The starting design is a nanobody directed at a DUF306 domain-containing protein from Echinimonadaceae, which it meets mainly through CDR3. All structures and effects described here come from a structural model, so they are plausible predictions that have not been checked by experiment.

Target: MRLKLFVLASMWFVWGCASTSQDITAESGKVPSVEQLVHHHYNLEMVDGVKLSDMLGQPLEAGKRPDIEFQEGLRLAGIAGCNRFMGQGTLERGALSMAPGPSTRMACIGELAKVEQLVFTVLNEGALIRIKDQQLILLHQDHTLVYQLADYVY

Starting nanobody: QVQLVESGGGLVQAGDSLTLSCAASGRTFSDLTMGWFRQHPGKEREFVASIRWSNGKTYYADSVKGRFTISRDDVKNMVYLQMNSLKPEDTAVYYCAALRSNVLIKYPEFYDYWGQGTQVTVSS

This is the structural model for those sequences.
């Protein structure tokens, strides 16, 4: 006669949230005003759910990181991938677009060339723009660009 | 407000063509993006196609490129989905949707207005 005393400590399966899903909705992010954007600077952190550093296999130097600065009158400036750009921004109905403008023309290859092409496409064709915490999120077609606030205000 | 009513669904054979229509009513549509989504049984809604009302620019899911065509008629306030070379895998409820922005976007959670859906069934 085997009496097994079973003290069942319930093994609660702790469901860790390891999902990389980028579920961005109007409730999860806010549409910024022009006043909230101007005089702020954002560094590109993620492209389509993948960290930029992981895409490149190495970190970029601070002065070479793709970024967007929002200037007075909603003029945009930054590094698209390899090349610097400038252009006149427009913000309408929660969408940001940029009229084509001057850019540098250095050779751009590999993953940064793909990032540069995507950044120009997203800005020139227009993107839904949302701010969540200190992140600026641009959405266009099936692409998501996530920028991190990196203000160096002057 | 924008109201959307889909029509033109039905039962067809594999390889057939079918045109879905979406009647849009309400406000001026010049600042809208229109989209078609579909939902397979037990699945989330998936993107099919979108069109920017102002200039007719389109964006398609890879699974329908070359087979499906989205278009719009400014006079009738209609959006169409021409579906050619239909496959059993295209069987779904098809939804028309509208976004109050000119951005071509695949994410259903950003669309503001939805129709009731129309069933498309493709038999082998």
């Amino acid at each position: 006669m085997r009496l097994k005393l079973f003290v069942l400590a319930s093994m609660w399966f702790v469901w860790g949230c390891a999902s990389t899903s980028q579920d961005i909705t109007a409730e999860s992010g806010k549409v910024p005003s022009v006043e909230q954007l101007v005089h702020h600077h954002y560094n590109l952190e993620m492209v389509d759910g993948v960290k930029l550093s992981d895409m490149l296999g190495q970190p970029l130097e601070a002065g070479k990181r793709p970024d967007i600065e929002f200037q007075e009158g909603l003029r945009l400036a930054g590094i698209a991938g390899c090349n610097r750009f400038m252009g006149q921004g427009t913000l309408e109905r929660g969408a940001l677009s940029m009229a084509p403008g001057p850019s540098t023309r250095m050779a751009c290859i590999g993953e940064l060339a793909k990032v540069e092409q995507l950044v120009f496409t997203v800005l020139n064709e227009g993107a839904l723009i949302r701010i969540k915490d200190q992140q600026l999120i641009l959405l266009h077609q099936d692409h998501t660009l996530v920028y991190q606030l990196a203000d160096y205000v002057y | 407000q924008v109201q959307l009513v889909e029509s033109g669904g039905g039962l067809v054979q594999a390889g057939d063509s079918l045109t879905l229509s979406c009647a849009a009513s309400g406000r001026t549509f010049s600042d809208l993006t229109m989209g078609w989504f579909r939902q397979h049984p037990g699945k989330e809604r998936e993107f099919v196609a979108s069109i920017r009302w102002s200039n007719g620019k389109t964006y398609y899911a890879d699974s329908v490129k070359g087979r499906f065509t989205i278009s719009r008629d400014d006079v009738k306030n209609m959006v169409y989905l021409q579906m050619n070379s239909l496959k059993p895998e295209d069987t779904a409820v098809y939804y028309c949707a509208a976004l109050r922005s000119n951005v071509l976007i695949k994410y259903p959670e950003f669309y503001d207005y939805w129709g009731q859906g129309t069933q498309v069934t493709v038999s082998s």

Numbering is sequential along each chain, without an antibody scheme. The backbones of binder Leu104 and Lys106 hydrogen-bond to the backbone of target Gln141, while binder Val103, Ile105, Tyr107 and Phe110 cover a patch around the target's strand residues Leu128 and Leu139. Outside CDR3, binder Asp31 pairs with target Arg93, and CDR2 reaches target Glu125, Gln141 and Asp142. Every substitution below is in the binder.

## Trial 1: position 104

p.Leu104Gln is predicted to be very harmful. Binder Leu104 bonds to target Gln141 through main-chain atoms that glutamine also has, yet the variant cannot be placed reliably on the target. The side chain seems to matter in a way that this contact does not reveal.

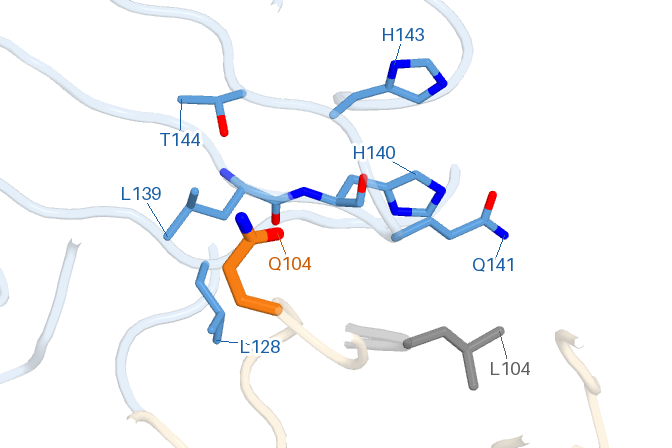
p.Leu104Gln overlaid on the earlier pose near target Leu139 and Gln141, with the old side chain gray, the new one orange and target residues blue. The close-ups each come from a single predicted structure, whose polar contacts are dashed; some don't hold up in repeat predictions, and the text doesn't count them.

## Trial 2: positions 101 and 110

p.Ser101Asn + p.Phe110Tyr is expected to enhance affinity and becomes the current lead. Where serine only grazed the target, binder Asn101 hydrogen-bonds to the backbone of target Arg93 and rests on Ala95. Binder Tyr110 keeps target Leu128 and Leu139 but leaves Thr25 and Arg130. The new bond may offset losses elsewhere, including binder Asp31's salt bridge, though neither substitution is tested alone.

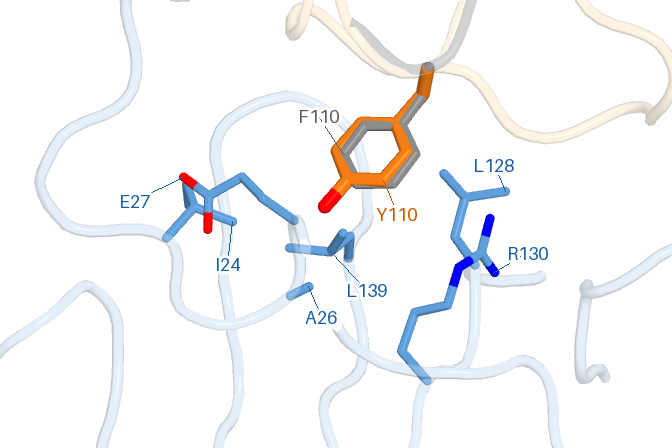
p.Phe110Tyr near target Leu128, Arg130 and Leu139, with the old binder overlaid on the new pose.

## Trial 3: position 100

p.Arg100Asp is predicted to be beneficial and is carried forward. The backbone hydrogen bond to target Arg93 stays, and the aspartate adds a salt bridge to it. Binder Asp31 also regains its own bridge to that arginine. Replacing a positive charge with a negative one beside a positive target residue is the likely source of the gain.

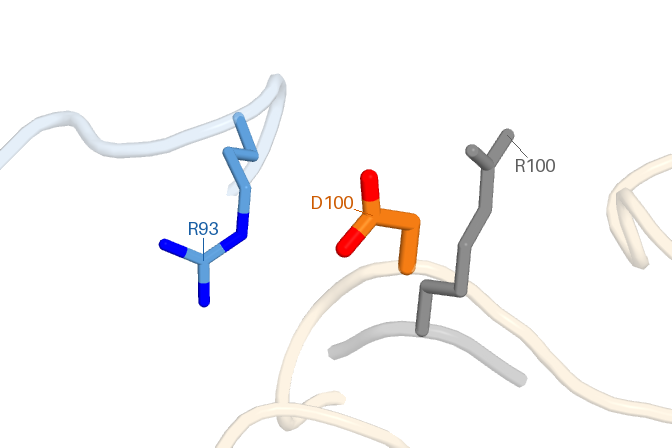
p.Arg100Asp beside target Arg93.

## Trial 4: position 105

Moving the side chain's branch point with p.Ile105Leu is predicted to be neutral, so the current lead stays. Leucine retains target Leu139 and His140 but loses Leu128. Binder Tyr59 regains a hydrogen bond to target Asp142 as binder Asp31 loses its salt bridge. Either hydrophobic isomer appears to fit.

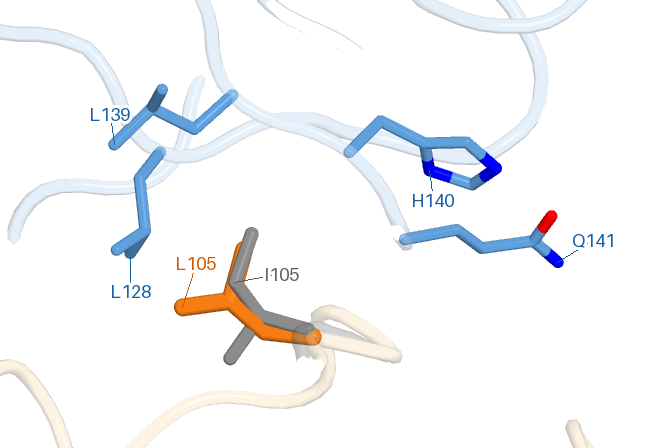
p.Ile105Leu among target Leu128, Leu139 and His140.

## Trial 5: positions 104 and 105

Together, p.Leu104Asn + p.Ile105Leu are expected to reduce affinity sharply. The backbone bond to target Gln141 and the packing against Leu128, Leu139 and His140 all persist, so the contacts do not explain the drop. Since p.Ile105Leu alone changes little, suspicion falls on the asparagine.

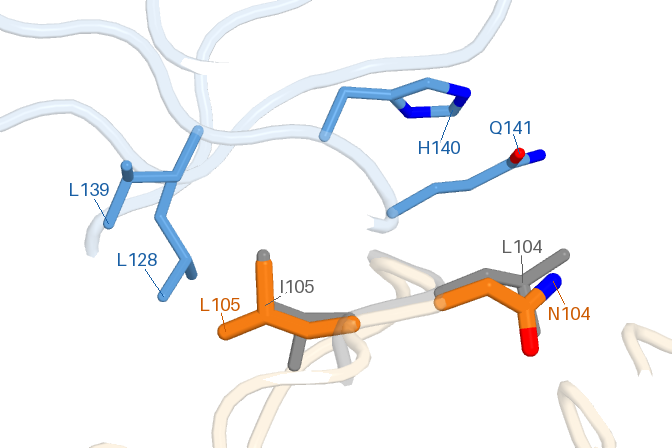
p.Leu104Asn + p.Ile105Leu near target Leu128, Leu139, His140 and Gln141.

## Trial 6: position 104

On its own, p.Leu104Asn is predicted to be strongly deleterious. The current lead bonds to target Gln141 here, whereas the variant has no dependable docked arrangement. This supports asparagine as the cause of the previous drop, at least in this sequence background.

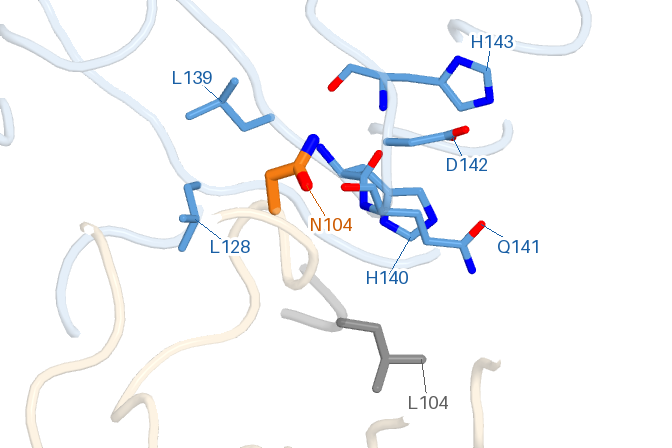
p.Leu104Asn superimposed on the earlier pose near target His140, Gln141 and Asp142.

## Trial 7: positions 109 and 110

p.Glu109Gly + p.Tyr110Phe is predicted to be harmless, but offers no gain and is not kept. Binder Glu109 has no stable partner, and glycine merely brushes target Ala26. Phenylalanine covers target Leu128, Arg130 and Leu139, as tyrosine does in the current lead, and adds Glu27. The ring probably matters more than its hydroxyl.

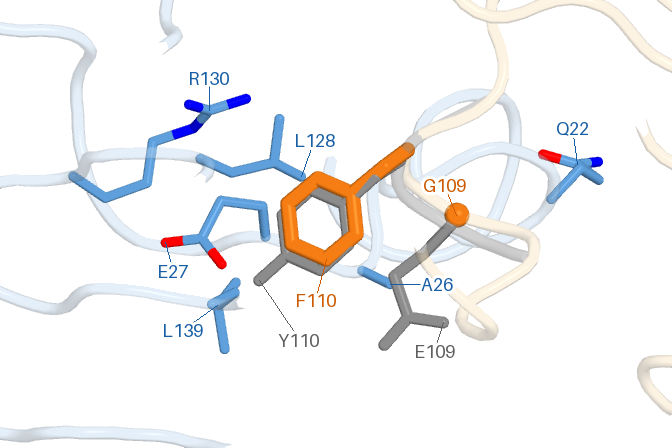
p.Glu109Gly + p.Tyr110Phe near target Ala26, Glu27, Leu128 and Arg130.

## Trial 8: positions 53, 55, 101 and 105

The combination p.Trp53Gly + p.Asn55Asp + p.Asn101Ser + p.Ile105Leu is predicted to be helpful, and all four enter the current lead. Neither CDR2 position makes lasting contact before or after. Binder Ser101 keeps the backbone of target Arg93 as a hydrogen-bond partner but gives up Ala95, and binder Leu105 keeps target Leu139 and His140 but gives up Leu128.

Elsewhere, binder Tyr59 and Tyr107 gain hydrogen bonds to target Asp142 and Thr144, respectively, while some contacts with target Arg93 go. The loops may be settling differently, but no single substitution can take the credit.

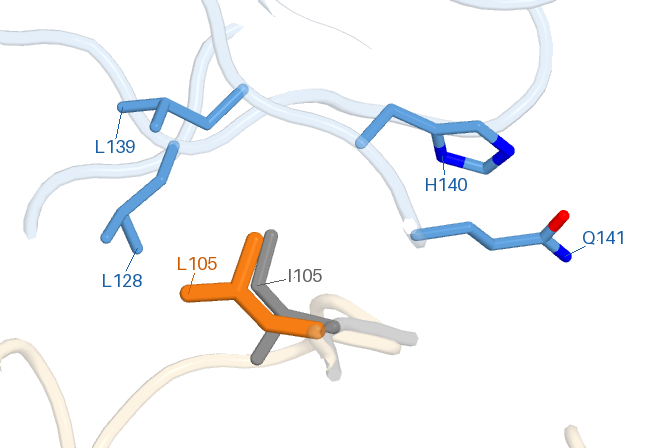
p.Ile105Leu beside target Leu128, Leu139, His140 and Gln141.

## Trial 9: positions 103 and 104

p.Val103Leu + p.Leu104Asn is expected to reduce affinity. Valine sits against target Ala127 and Leu128, but the longer leucine makes only glancing contacts, and the nanobody shifts. Binder Asn104 now pairs its backbone with that of target Glu125, while still bonding to Gln141, and the CDR2 contacts rearrange. Leucine may fit valine's site poorly, though it is not tested separately.

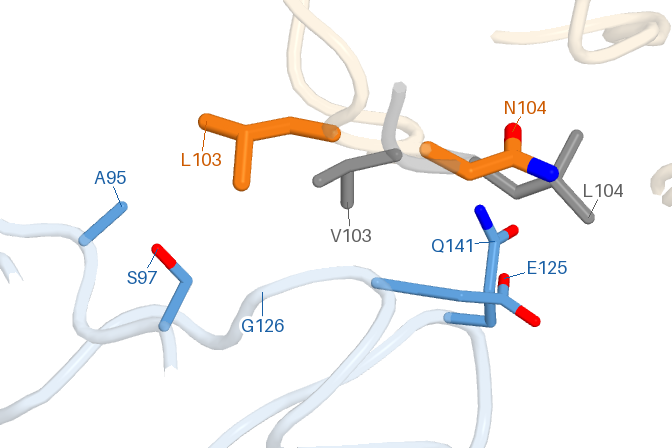
p.Val103Leu + p.Leu104Asn near target Glu125, Gly126 and Gln141, with the old binder overlaid on the new pose.

## Trial 10: positions 101 and 110

The pair p.Ser101Tyr + p.Tyr110Leu is predicted to be severely harmful. No trustworthy pose emerges, so only the old contacts offer clues. Tyrosine may be too large where serine bonds to target Arg93, and leucine may not replace a flat ring lying over target Ser28, Leu128 and Leu139.

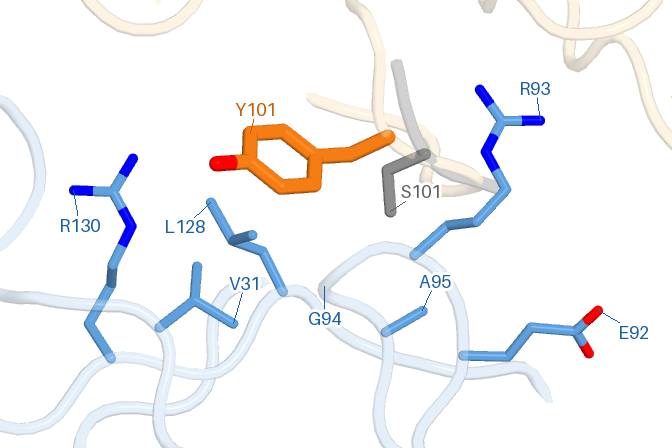
p.Ser101Tyr near target Arg93, Gly94, Ala95 and Leu128.

## Trial 11: positions 99, 103, 104 and 107

p.Leu99Ala + p.Val103Ile + p.Leu104Ile + p.Tyr107Thr is expected to reduce affinity greatly, and the nanobody's placement becomes uncertain. Binder Tyr107 lies against target Leu139 and Asp142 and hydrogen-bonds to Asp142 and Thr144, a span that threonine is unlikely to cover. The other three substitutions could also contribute, for instance by changing the loop's shape.

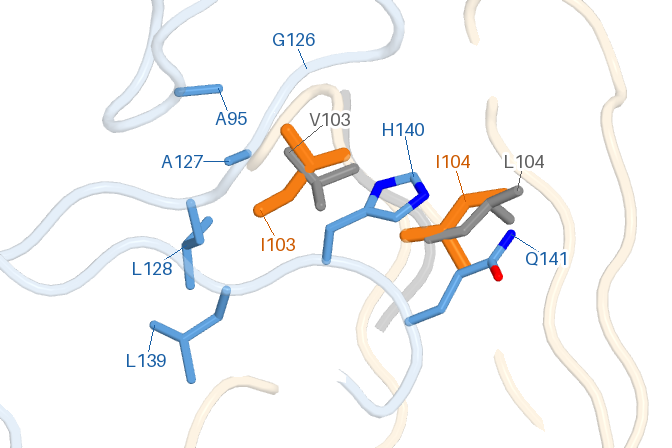
p.Val103Ile + p.Leu104Ile overlaid on the earlier pose near target Ala127, Leu128 and Gln141.

## Trial 12: position 59

In CDR2, p.Tyr59Arg is predicted to be highly deleterious. Tyrosine rests on target Gln141 and hydrogen-bonds to Asp142. Arginine looks attractive, with a hydrogen bond to the first and a salt bridge to the second. However, binder Arg52 loses its bond to target Glu125, and binder Lys106 loses its packing on target Gln141. Those losses, or the cost of stripping water from a charge, may outweigh the bridge.

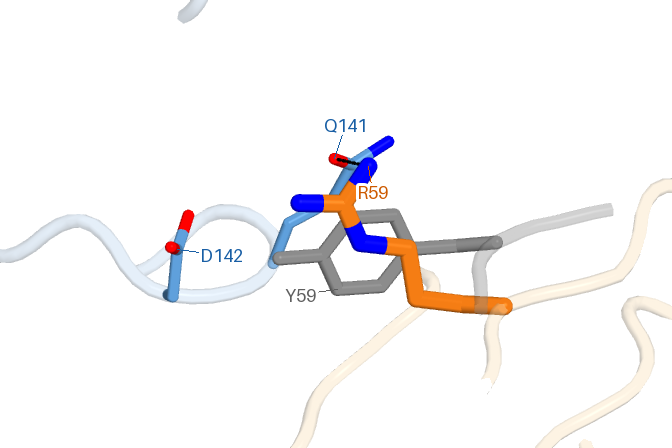
p.Tyr59Arg beside target Gln141 and Asp142.

## Trial 13: position 101

Lengthening the side chain with p.Ser101Gln is expected to reduce affinity substantially. Glutamine keeps the bond to the backbone of target Arg93 and adds packing on Gly94 and Leu128, but the nanobody moves. Making room for it may compromise the fit elsewhere.

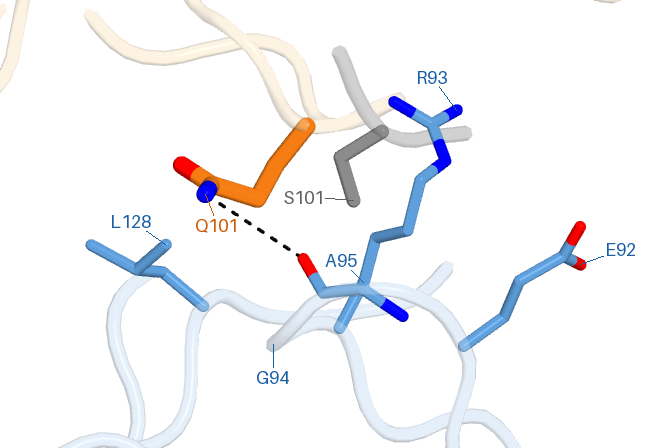
p.Ser101Gln near target Arg93, Gly94 and Leu128.

## Trial 14: position 105

p.Leu105Thr is predicted to be very harmful. Leucine nestles against target Leu139 and His140, whereas the shorter, polar threonine only skims Leu128 and Gln141. Since isoleucine is tolerated and is also beta-branched, lost hydrophobic bulk is a likelier cause than branching.

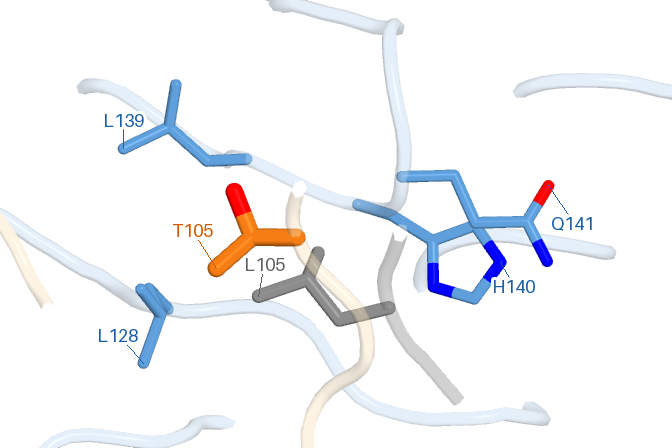
p.Leu105Thr among target Leu128, Leu139, His140 and Gln141.

## Trial 15: positions 100 and 110

Combining p.Asp100Pro + p.Tyr110Phe is predicted to be strongly deleterious, with no reliable pose resulting. Proline removes the charge that pairs with target Arg93 and restricts the backbone. Phenylalanine, tolerated in trial 7, still offers a ring to target Leu128 and Leu139, so proline is the likelier, though unproven, cause.

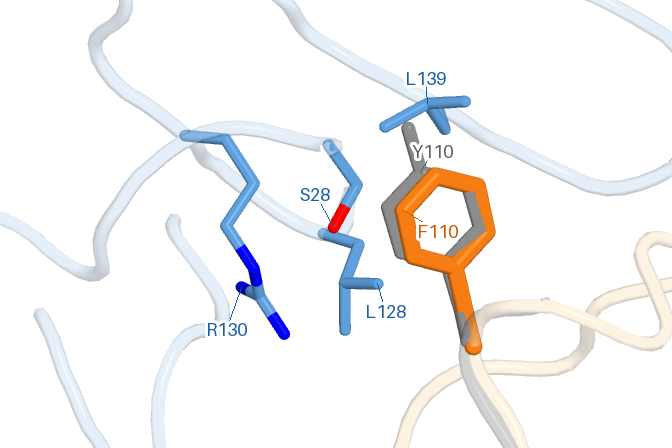
p.Tyr110Phe superimposed on the earlier pose near target Ser28, Leu128, Arg130 and Leu139.

## Trial 16: position 104

p.Leu104Asn is predicted to be beneficial and joins the current lead. Both residues make the same backbone bond to target Gln141, so the contacts give no reason. The identical substitution fares very badly in trial 6, and the two backgrounds differ only by the substitutions of trial 8. Some of those presumably change what the loop can accommodate, although trial 5 suggests that binder Leu105 alone is not enough.

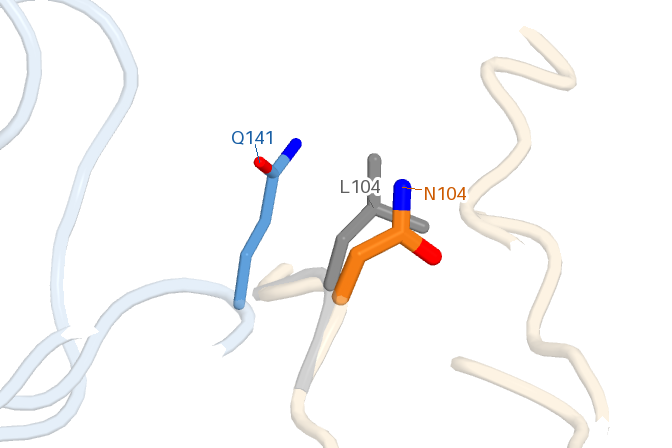
p.Leu104Asn beside target Gln141.

## Trial 17: positions 104 and 105

Restoring the starting residues with p.Asn104Leu + p.Leu105Ile is predicted to be harmful. The bond to target Gln141 survives, isoleucine trades target His140 for Leu128, and the binder changes position. Undoing the previous gain could account for the result, leaving isoleucine's share unclear.

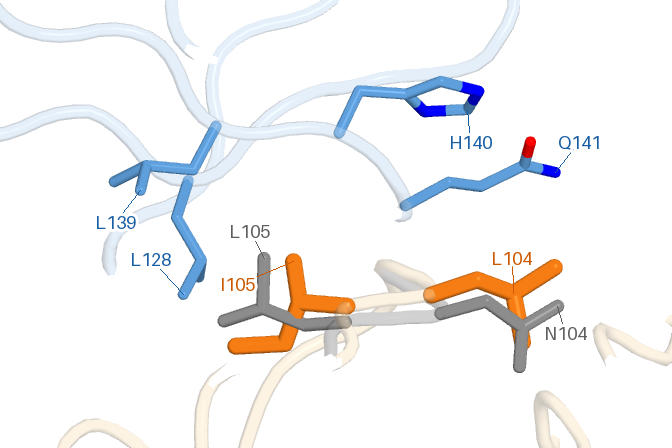
p.Asn104Leu + p.Leu105Ile near target Leu128, Leu139, His140 and Gln141.

## Trial 18: positions 101 and 104

p.Ser101Thr + p.Asn104Gln is expected to reduce affinity steeply. Each side chain grows by one carbon, and the hydrogen bonds to target Arg93 and Gln141 remain. The nanobody nevertheless shifts, with binder Tyr59 losing target Asp142 and binder Tyr107 losing target Leu139. Extra bulk at either position could be responsible.

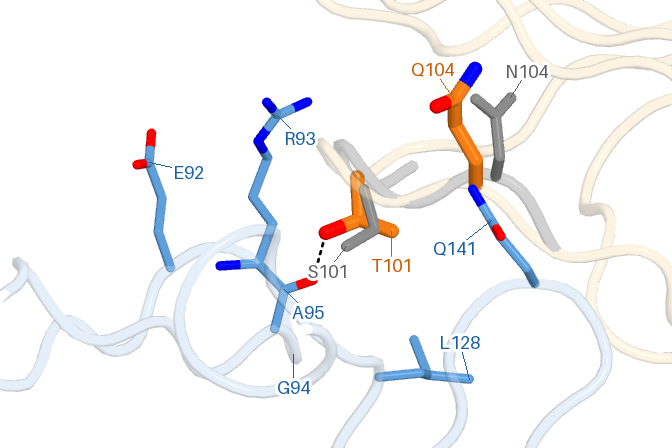
p.Ser101Thr + p.Asn104Gln near target Arg93, Ala95 and Gln141.

## The resulting design and its lessons

The best design is the one from trial 16, predicted to be far better than the start and modelled with a confident interface. It carries p.Trp53Gly + p.Asn55Asp + p.Arg100Asp + p.Leu104Asn + p.Ile105Leu + p.Phe110Tyr.

Final nanobody: QVQLVESGGGLVQAGDSLTLSCAASGRTFSDLTMGWFRQHPGKEREFVASIRGSDGKTYYADSVKGRFTISRDDVKNMVYLQMNSLKPEDTAVYYCAALDSNVNLKYPEYYDYWGQGTQVTVSS

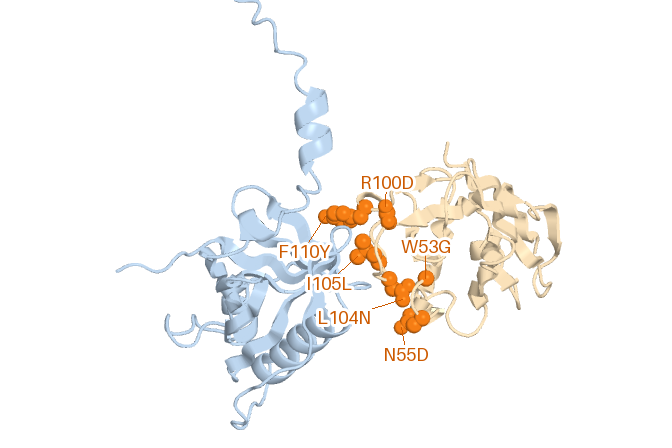
The whole final complex, with the target pale blue, the binder pale orange and side chains that differ from the start as orange spheres.

The predictions favor a binder that covers target Leu128 and Leu139 with hydrophobic side chains: valine at 103, leucine or possibly isoleucine at 105, and aromatic rings at 107 and 110, supported by binder Leu99. The evidence is most direct at 105, since the others change only in combinations.

Around that patch, they favor aspartate at binder position 100 for the charge of target Arg93, and a small hydrogen-bonding residue, serine or asparagine, at 101 for its backbone. The main chain of binder positions 104 and 106 holds target Gln141, with binder Tyr59 and Tyr107 bonding to target Asp142 and Thr144. Asparagine is preferred to leucine at 104 only in the later background, so a rejected substitution can deserve another try once the sequence around it changes.

The predictions disfavor bulkier residues at binder position 101, glutamine at 104, a small polar residue at 105, arginine at 59 and probably proline at 100. Overall, they favor preserving the fit of the whole interface over adding a local contact that disturbs it.